# Side-chain changes in a nanobody against the head-tail joining protein

The target was the head-tail joining protein.

Target sequence: MITVAEIKNNLRIDYDEDDTYLEMLLGAAQLYILGSIEVTVLPDDPKTNTLVFMLVSLWYENRVPATNAIQQQVPFTITAMIHQLRGVV

Starting nanobody, numbered sequentially rather than by an antibody scheme: QVQLQESGGGLVQPGGSLRLSCAASGFTFSDYYMYWVRQAPEKGLEWVSTIGKDGSPAYYKDSVKGRFTVSRDNAKNTLYLQMNSLKPEDAAQYYCATLDYGRPVRLYRGQGTQVTVSS

Structure prediction before any mutation:
């Protein structure tokens, strides 16, 4: 599935200091998707990968933890894609 | 088979403390990041804390930082969450969880333990 190396390539990160933080964000994004569609297995679907990248990118750009934003205020693009992903499962 | 069993929940007053435990079996516990997540009624699953394979680093959701402490004992295959200064918004079903990074990615969690904070 999505790796920290793939995330770093997508975000143009060429240093290793944030690898542990990115690993945490990757796990958090996967948990967010799993919880939102109420399944235990991430769908093998292009929308899954796109959602993971979008969530990690959103949270990485808000480096200082603004967890209220992460929890409550995702863009409609993410919400809409989560609804579409429910239809796949 | 992977098993996670949470315990230690209960009813407390605001400002109170609880210590949650999660007994793990069926996998090499020390090879996995572990998570605490929670779910309040009519809410989605909410990430609370993450802990690295050897007990560090520890990450917390902002609203619990300074009040909650995650820890693990790899010799006992046990994950802990110390919750201090509990608030009504902390009331939820708490789950310990891990992700299997296979293809596809799978979530493993227990049945959860209920934390209730009454006024």

All structures and effects reported here were computed, not measured, and each outcome reflects how a structure prediction model rated the interface.

## Trial 1: P57T

The change P57T placed threonine in the binder's CDR2, where proline had rested against target T20. Predicted binding was essentially unchanged, and the starting design remained the current lead. The threonine made no consistent contact with the target, which suggested that the contact with T20 contributed little.

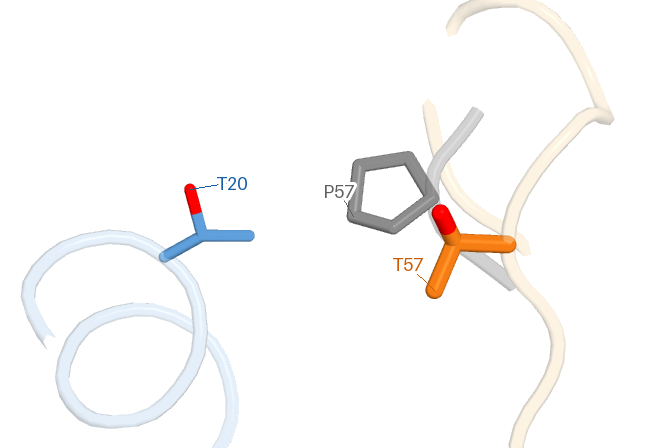
P57T beside target T20, with the old side chain in gray, the new one in orange and the target in blue. In every panel, a dashed line is a polar contact in that particular model; the text goes by what most predictions agree on, which may be fewer bonds.

## Trial 2: L99I

In CDR3, L99I replaced a leucine that lay against the helical target residues G27 and L31. The variant was predicted to bind far more weakly and was set aside. It could not be placed reliably on the target. Isoleucine matches leucine in size but branches nearer the backbone, so the site probably depended on shape as well as hydrophobicity.

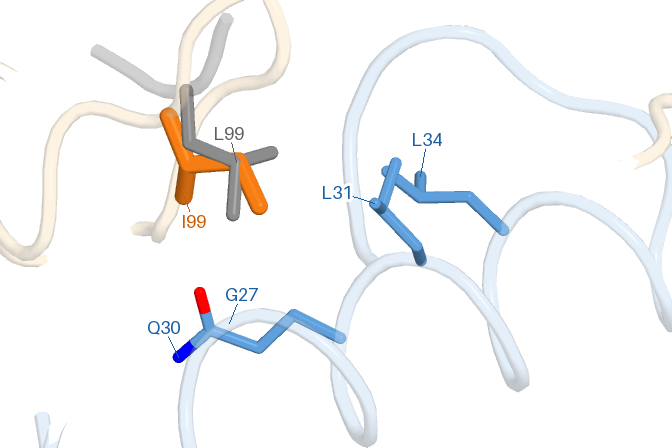
L99I with target G27, Q30, L31 and L34.

## Trial 3: K53S/V105I

This trial combined K53S in CDR2 with V105I in CDR3. Binder K53 had no stable partner, whereas V105 touched target Q30 and L42 and formed a backbone hydrogen bond with the latter. The result was a poorer predicted binder and was not kept. Its binding position was uncertain, and the loss could not be assigned to either change.

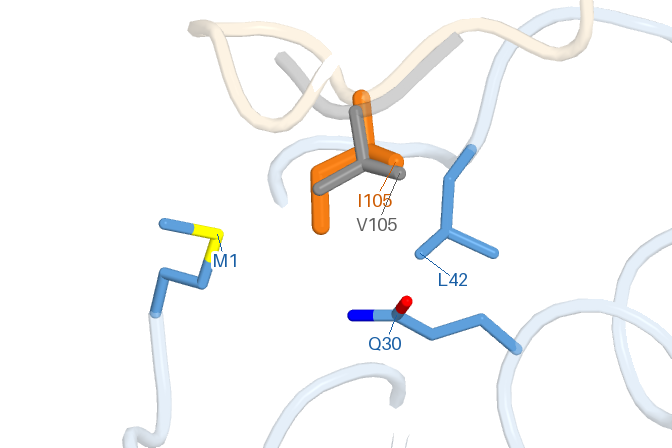
V105I near target M1, Q30 and L42.

## Trial 4: L107H

Binder L107, in CDR3, lay against the target loop residue T40, with a hydrogen bond joining their backbones. With L107H, the nanobody was predicted to bind much more weakly, leaving the current lead in place. No dependable arrangement of the complex emerged. Histidine can make the same backbone bond, so its polar, flat ring was the likelier cause.

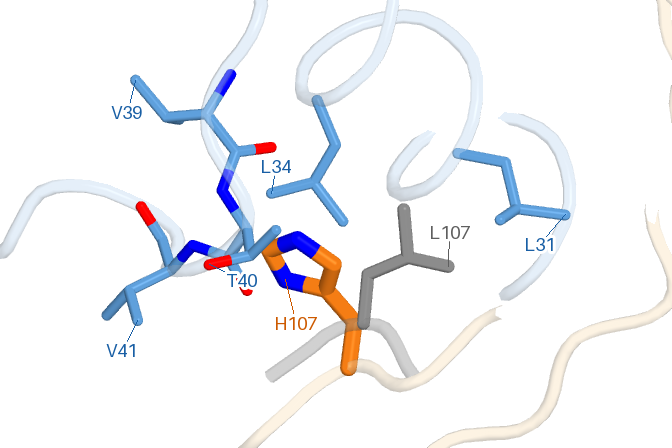
L107H, superimposed on the current lead's pose, with target L31, L34, V39, T40 and V41.

## Trial 5: Y33F/G52N

The pair Y33F/G52N removed a hydroxyl in CDR1 and added an amide side chain in CDR2. Binder Y33 had touched and hydrogen-bonded to target E23, while G52 had no regular contact. This variant was predicted to bind more tightly and became the current lead.

Binder F33 gave up the hydrogen bond but lay against both E23 and M24 of the target, and N52 only grazed target T20. Elsewhere, binder Y35 gained contact with target G27, and binder Y101 with target M1. Better nonpolar packing around M24 may have helped, although neither change was tested alone.

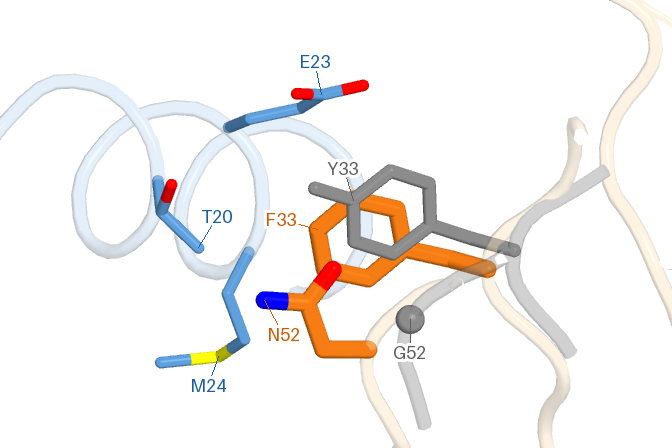
Y33F/G52N with target T20, E23 and M24.

## Trial 6: Y59I

Y59I exchanged an aromatic CDR2 side chain for a smaller, branched one. In the current lead, the tyrosine contacted target Y21, M24 and N68. The change gave a better predicted binder and was carried forward.

Isoleucine kept those partners and added target I70. Binder N52 and P57 also settled against target M24, and binder L107 against target L31. A compact hydrophobic residue plausibly fitted better between the target's helix and the loop bearing I70.

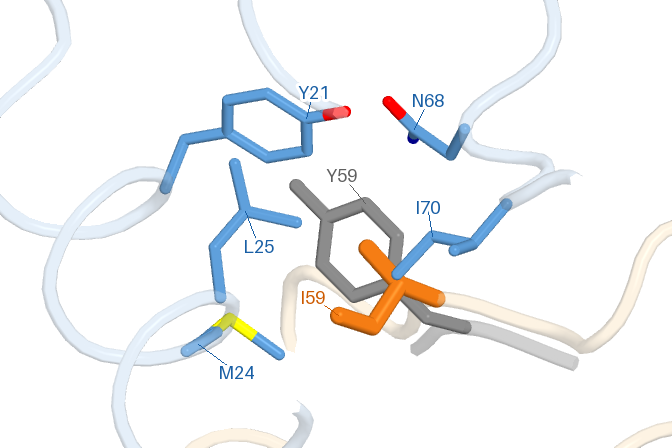
Y59I among target Y21, M24, L25, N68 and I70.

## Trial 7: L107N

L107N put a small amide in place of the leucine that now touched target L31 and T40 and retained its backbone bond to T40. The variant, a far poorer predicted binder, was dropped. Its placement on the target was unresolved. Together with the histidine result, this suggested that the position needed a nonpolar side chain.

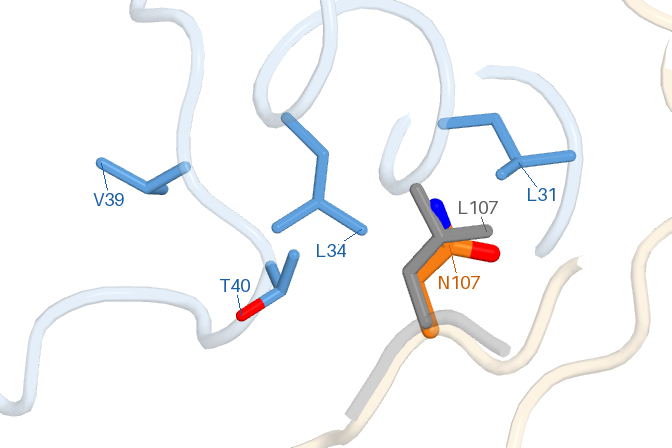
L107N alongside target L31, L34, V39 and T40.

## Trial 8: F33M

With F33M, flexible methionine replaced the binder ring lying against target E23 and M24. The variant was predicted to bind about as tightly as the current lead, which kept F33. Methionine reached the same target residues, implying that an aromatic ring was not required to cover them.

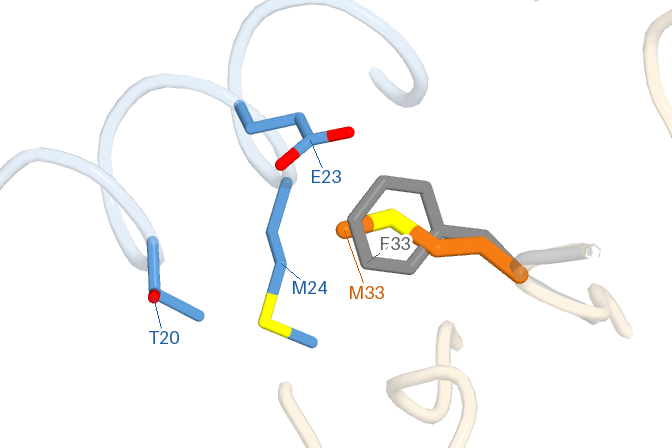
F33M next to target T20, E23 and M24.

## Trial 9: Y35W

Y35W enlarged the CDR1 residue that sat against target G27 and L31. Predicted binding was much weaker, so tyrosine was retained. Tryptophan kept both contacts, and binder K53 gained a salt bridge to target E23. However, binder W47 lost target A28, and binder T50 and N52 lost target M24. The larger ring may have held its neighbours away from the helix.

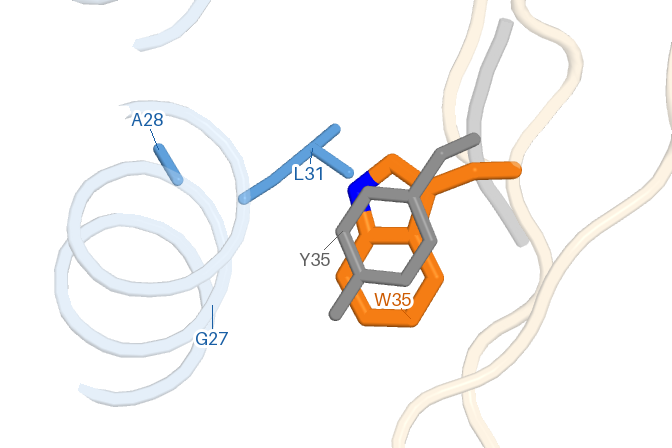
Y35W with target G27, A28 and L31.

## Trial 10: I51Y

In CDR2, I51Y altered a residue that only brushed target M24. The nanobody was predicted to bind far more weakly, and the change was not adopted.

Tyrosine found no lasting target contact, and the binder moved on the target. Binder W47 traded target A28 for T67 and Q71, and binder K53 paired with target E23. Binder Y35 and T50 lost target G27 and M24, respectively. The effect was probably indirect, perhaps arising from disturbed packing within the nanobody.

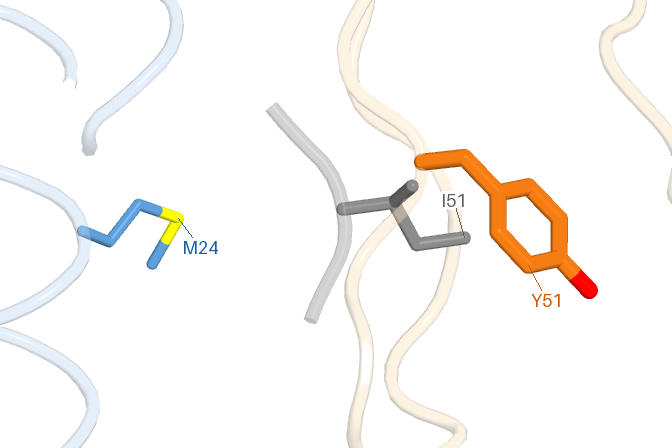
I51Y and target M24.

## Trial 11: P104Y

P104Y replaced a CDR3 proline that leaned on target V41. Predicted to bind more tightly, this variant became the current lead. Tyrosine kept the V41 contact and extended to target D44, while binder V105 gained target Q30 and binder P57 lost target T20. The ring probably helped by covering more of the target loop, though removing proline's backbone constraint could also have mattered.

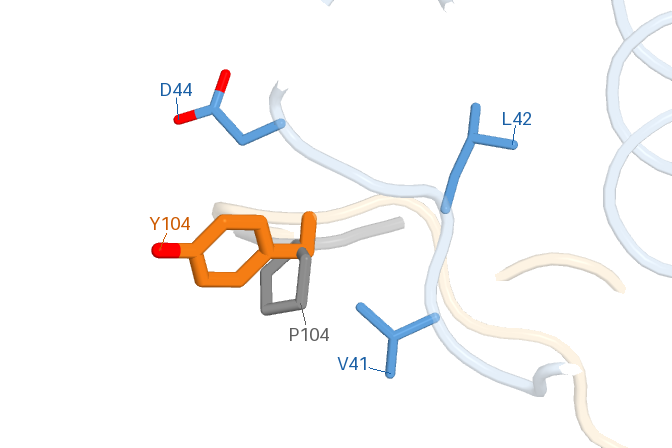
P104Y beside target V41, L42 and D44.

## Trial 12: L99I/Y101F

Both changes in L99I/Y101F fell in CDR3. Binder L99 had contacted target G27 and L31, while Y101 had touched target M1 and Q30 and hydrogen-bonded to Q30. A much poorer predicted binder resulted, and the current lead stood. The complex could not be modelled with confidence. L99I had already caused a large loss alone and might have explained this one, leaving the value of the tyrosine hydroxyl unknown.

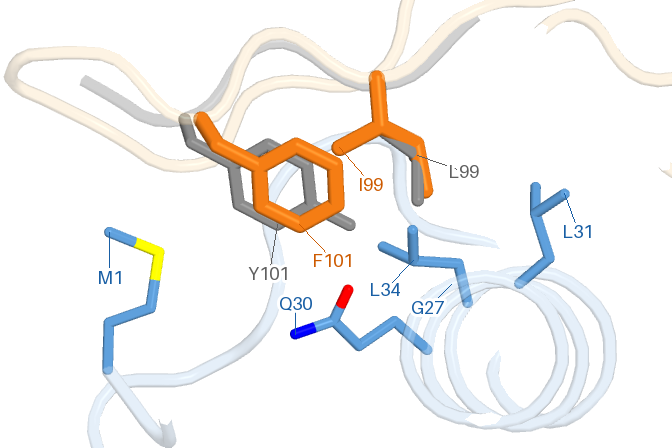
L99I/Y101F, overlaid on the current lead's pose, with target M1, G27, Q30, L31 and L34.

## Trial 13: T50E/V105P

T50E/V105P altered CDR2 and CDR3 together. Binder T50 had touched target M24, and V105 had met target M1, Q30 and L42, bonding to the L42 backbone. The pair was predicted to bind far more weakly and was discarded.

No reliable pose was found. Proline lacks the amide hydrogen used in backbone pairing, and glutamate would bring a charge beside nonpolar M24. Either or both could have been responsible.

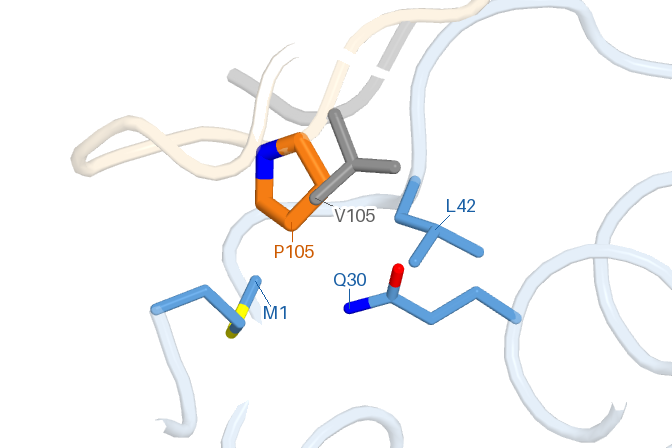
V105P with target M1, Q30 and L42.

## Trial 14: L99G/Y104N

L99G/Y104N removed the binder side chain covering target G27 and L31 and shortened the one reaching target V41 and D44. Predicted binding weakened sharply, and neither change was kept. The variant had no well-defined position on the target. Loss of packing surface was a likely reason, but the share due to each site could not be separated.

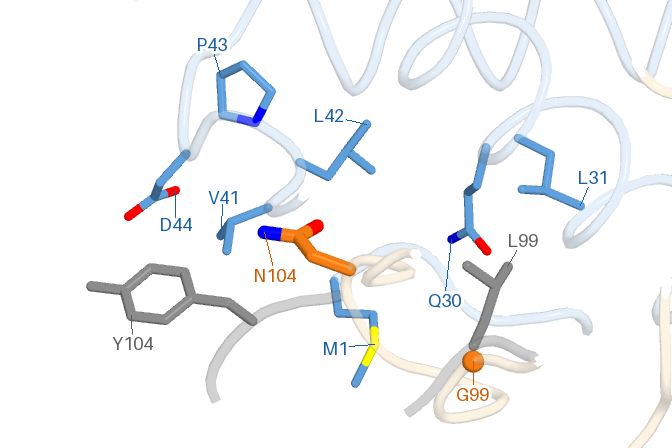
L99G/Y104N, superimposed on the current lead's pose, with target residues including Q30, L31, V41 and D44.

## Trial 15: F33W/V105I

F33W/V105I enlarged two binder residues. F33 had contacted target E23 and M24, and V105 had contacted target M1, Q30 and L42. This combination was a far poorer predicted binder and did not replace the current lead.

Both residues kept their partners, including the backbone bond to L42, and W33 added target T20 and a hydrogen bond to E23. In the framework, however, binder V37 and W47 lost target L31 and A28, respectively, and binder L45 lost its backbone bond to target G35. Extra bulk may have unseated the framework. V105I had now appeared in two poorer predicted binders, though never alone.

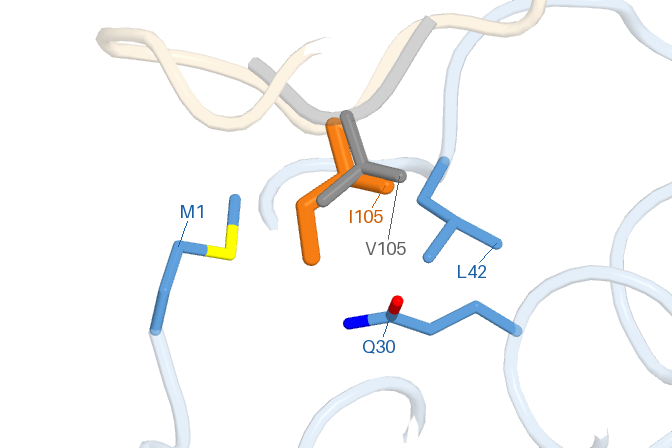
V105I among target M1, Q30 and L42.

## Trial 16: L99F

L99F introduced an aromatic ring where the binder's leucine met target G27 and L31. The variant was predicted to bind much more weakly, so leucine stayed.

Phenylalanine touched target Q30, L31 and L34 in a shifted pose. Binder W47 reached target T67 and Q71, and binder K53 formed a salt bridge with target E23. Meanwhile, binder Y35, V37 and L45 lost their respective links to target G27, L31 and G35. As isoleucine had also fared badly, the site appeared to favor leucine's particular size and branching.

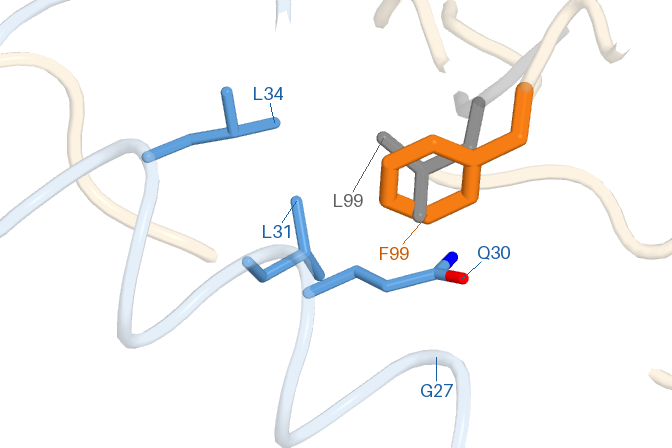
L99F near target G27, Q30, L31 and L34.

## Trial 17: Y35N

Y35N substituted a small polar residue for the binder tyrosine against target G27 and L31. Predicted binding hardly moved, and the current lead was retained. Asparagine touched only L31, and binder V37 lost its own contact with that target residue. Considered with Y35W, the position seemed to tolerate a smaller side chain more readily than a larger one.

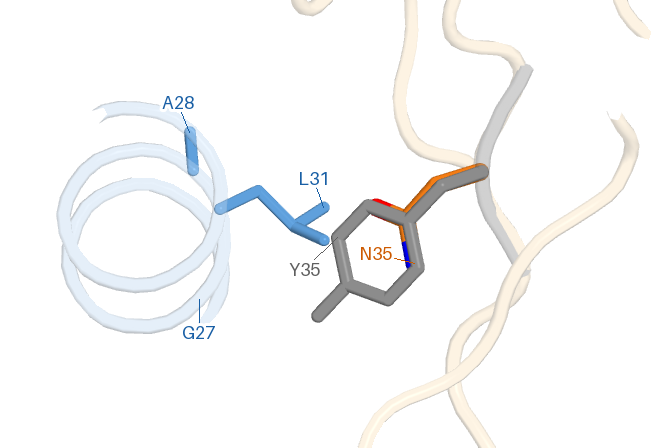
Y35N beside target G27, A28 and L31.

## Trial 18: K53R

K53R preserved the positive charge of a CDR2 residue that had made only glancing contact with target E23. The variant was neither a better nor a poorer predicted binder, and lysine was kept. Arginine formed a salt bridge with E23, whose benefit may have been offset by the cost of drawing charged groups away from water.

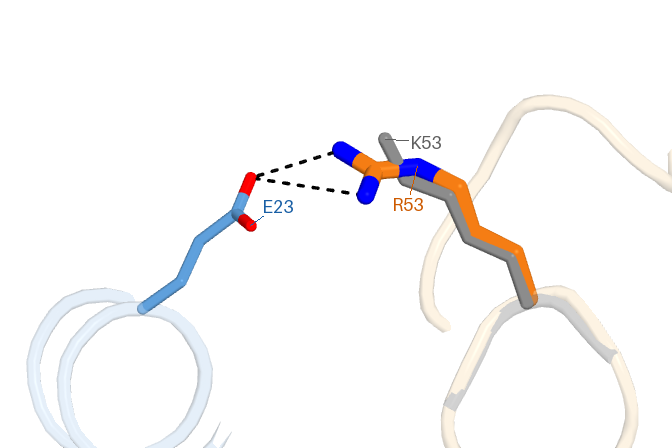
K53R and target E23.

## The resulting design and the target's preferences

The best design was that of trial 11, carrying Y33F/G52N/Y59I/P104Y. It was predicted to bind far more tightly than the starting nanobody, and its interface was modelled with moderate confidence.

Final sequence: QVQLQESGGGLVQPGGSLRLSCAASGFTFSDYFMYWVRQAPEKGLEWVSTINKDGSPAIYKDSVKGRFTVSRDNAKNTLYLQMNSLKPEDAAQYYCATLDYGRYVRLYRGQGTQVTVSS

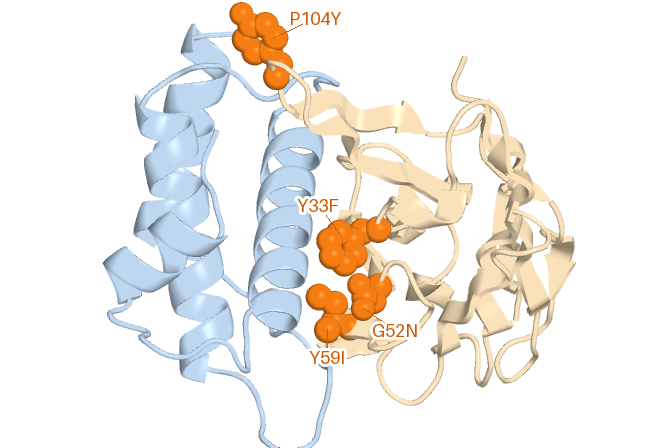
The final complex, with the target in pale blue, the binder in pale orange and the side chains that differ from the start as orange spheres.

Along the target's helical surface, the predictions favored closely fitting nonpolar side chains. These were leucine at binder position 99 over target G27 and L31, isoleucine at 59 against target Y21, M24 and the nearby loop residue I70, and phenylalanine or methionine at 33 against target E23 and M24. The framework extended this interface, with binder V37 and W47 against target L31 and A28, and backbone bonds from binder L45, Y60 and D62.

Along the target loop from T40 to D44, the favored designs paired the backbones of binder V105 and L107 with target L42 and T40. Leucine was preferred to the polar residues tried at binder position 107, and tyrosine to proline at 104. Valine remained the safest choice at 105, although its replacements were tested only alongside other changes.

The predictions argued against reshaping binder L99, making position 107 polar, or adding bulk at 35 or 51. A salt bridge to target E23 brought no evident gain, and new local contacts did not rescue variants that loosened the fit around target M24, A28 and L31. Overall, they favored side chains that extended contact while leaving the CDRs and framework seated together on the target.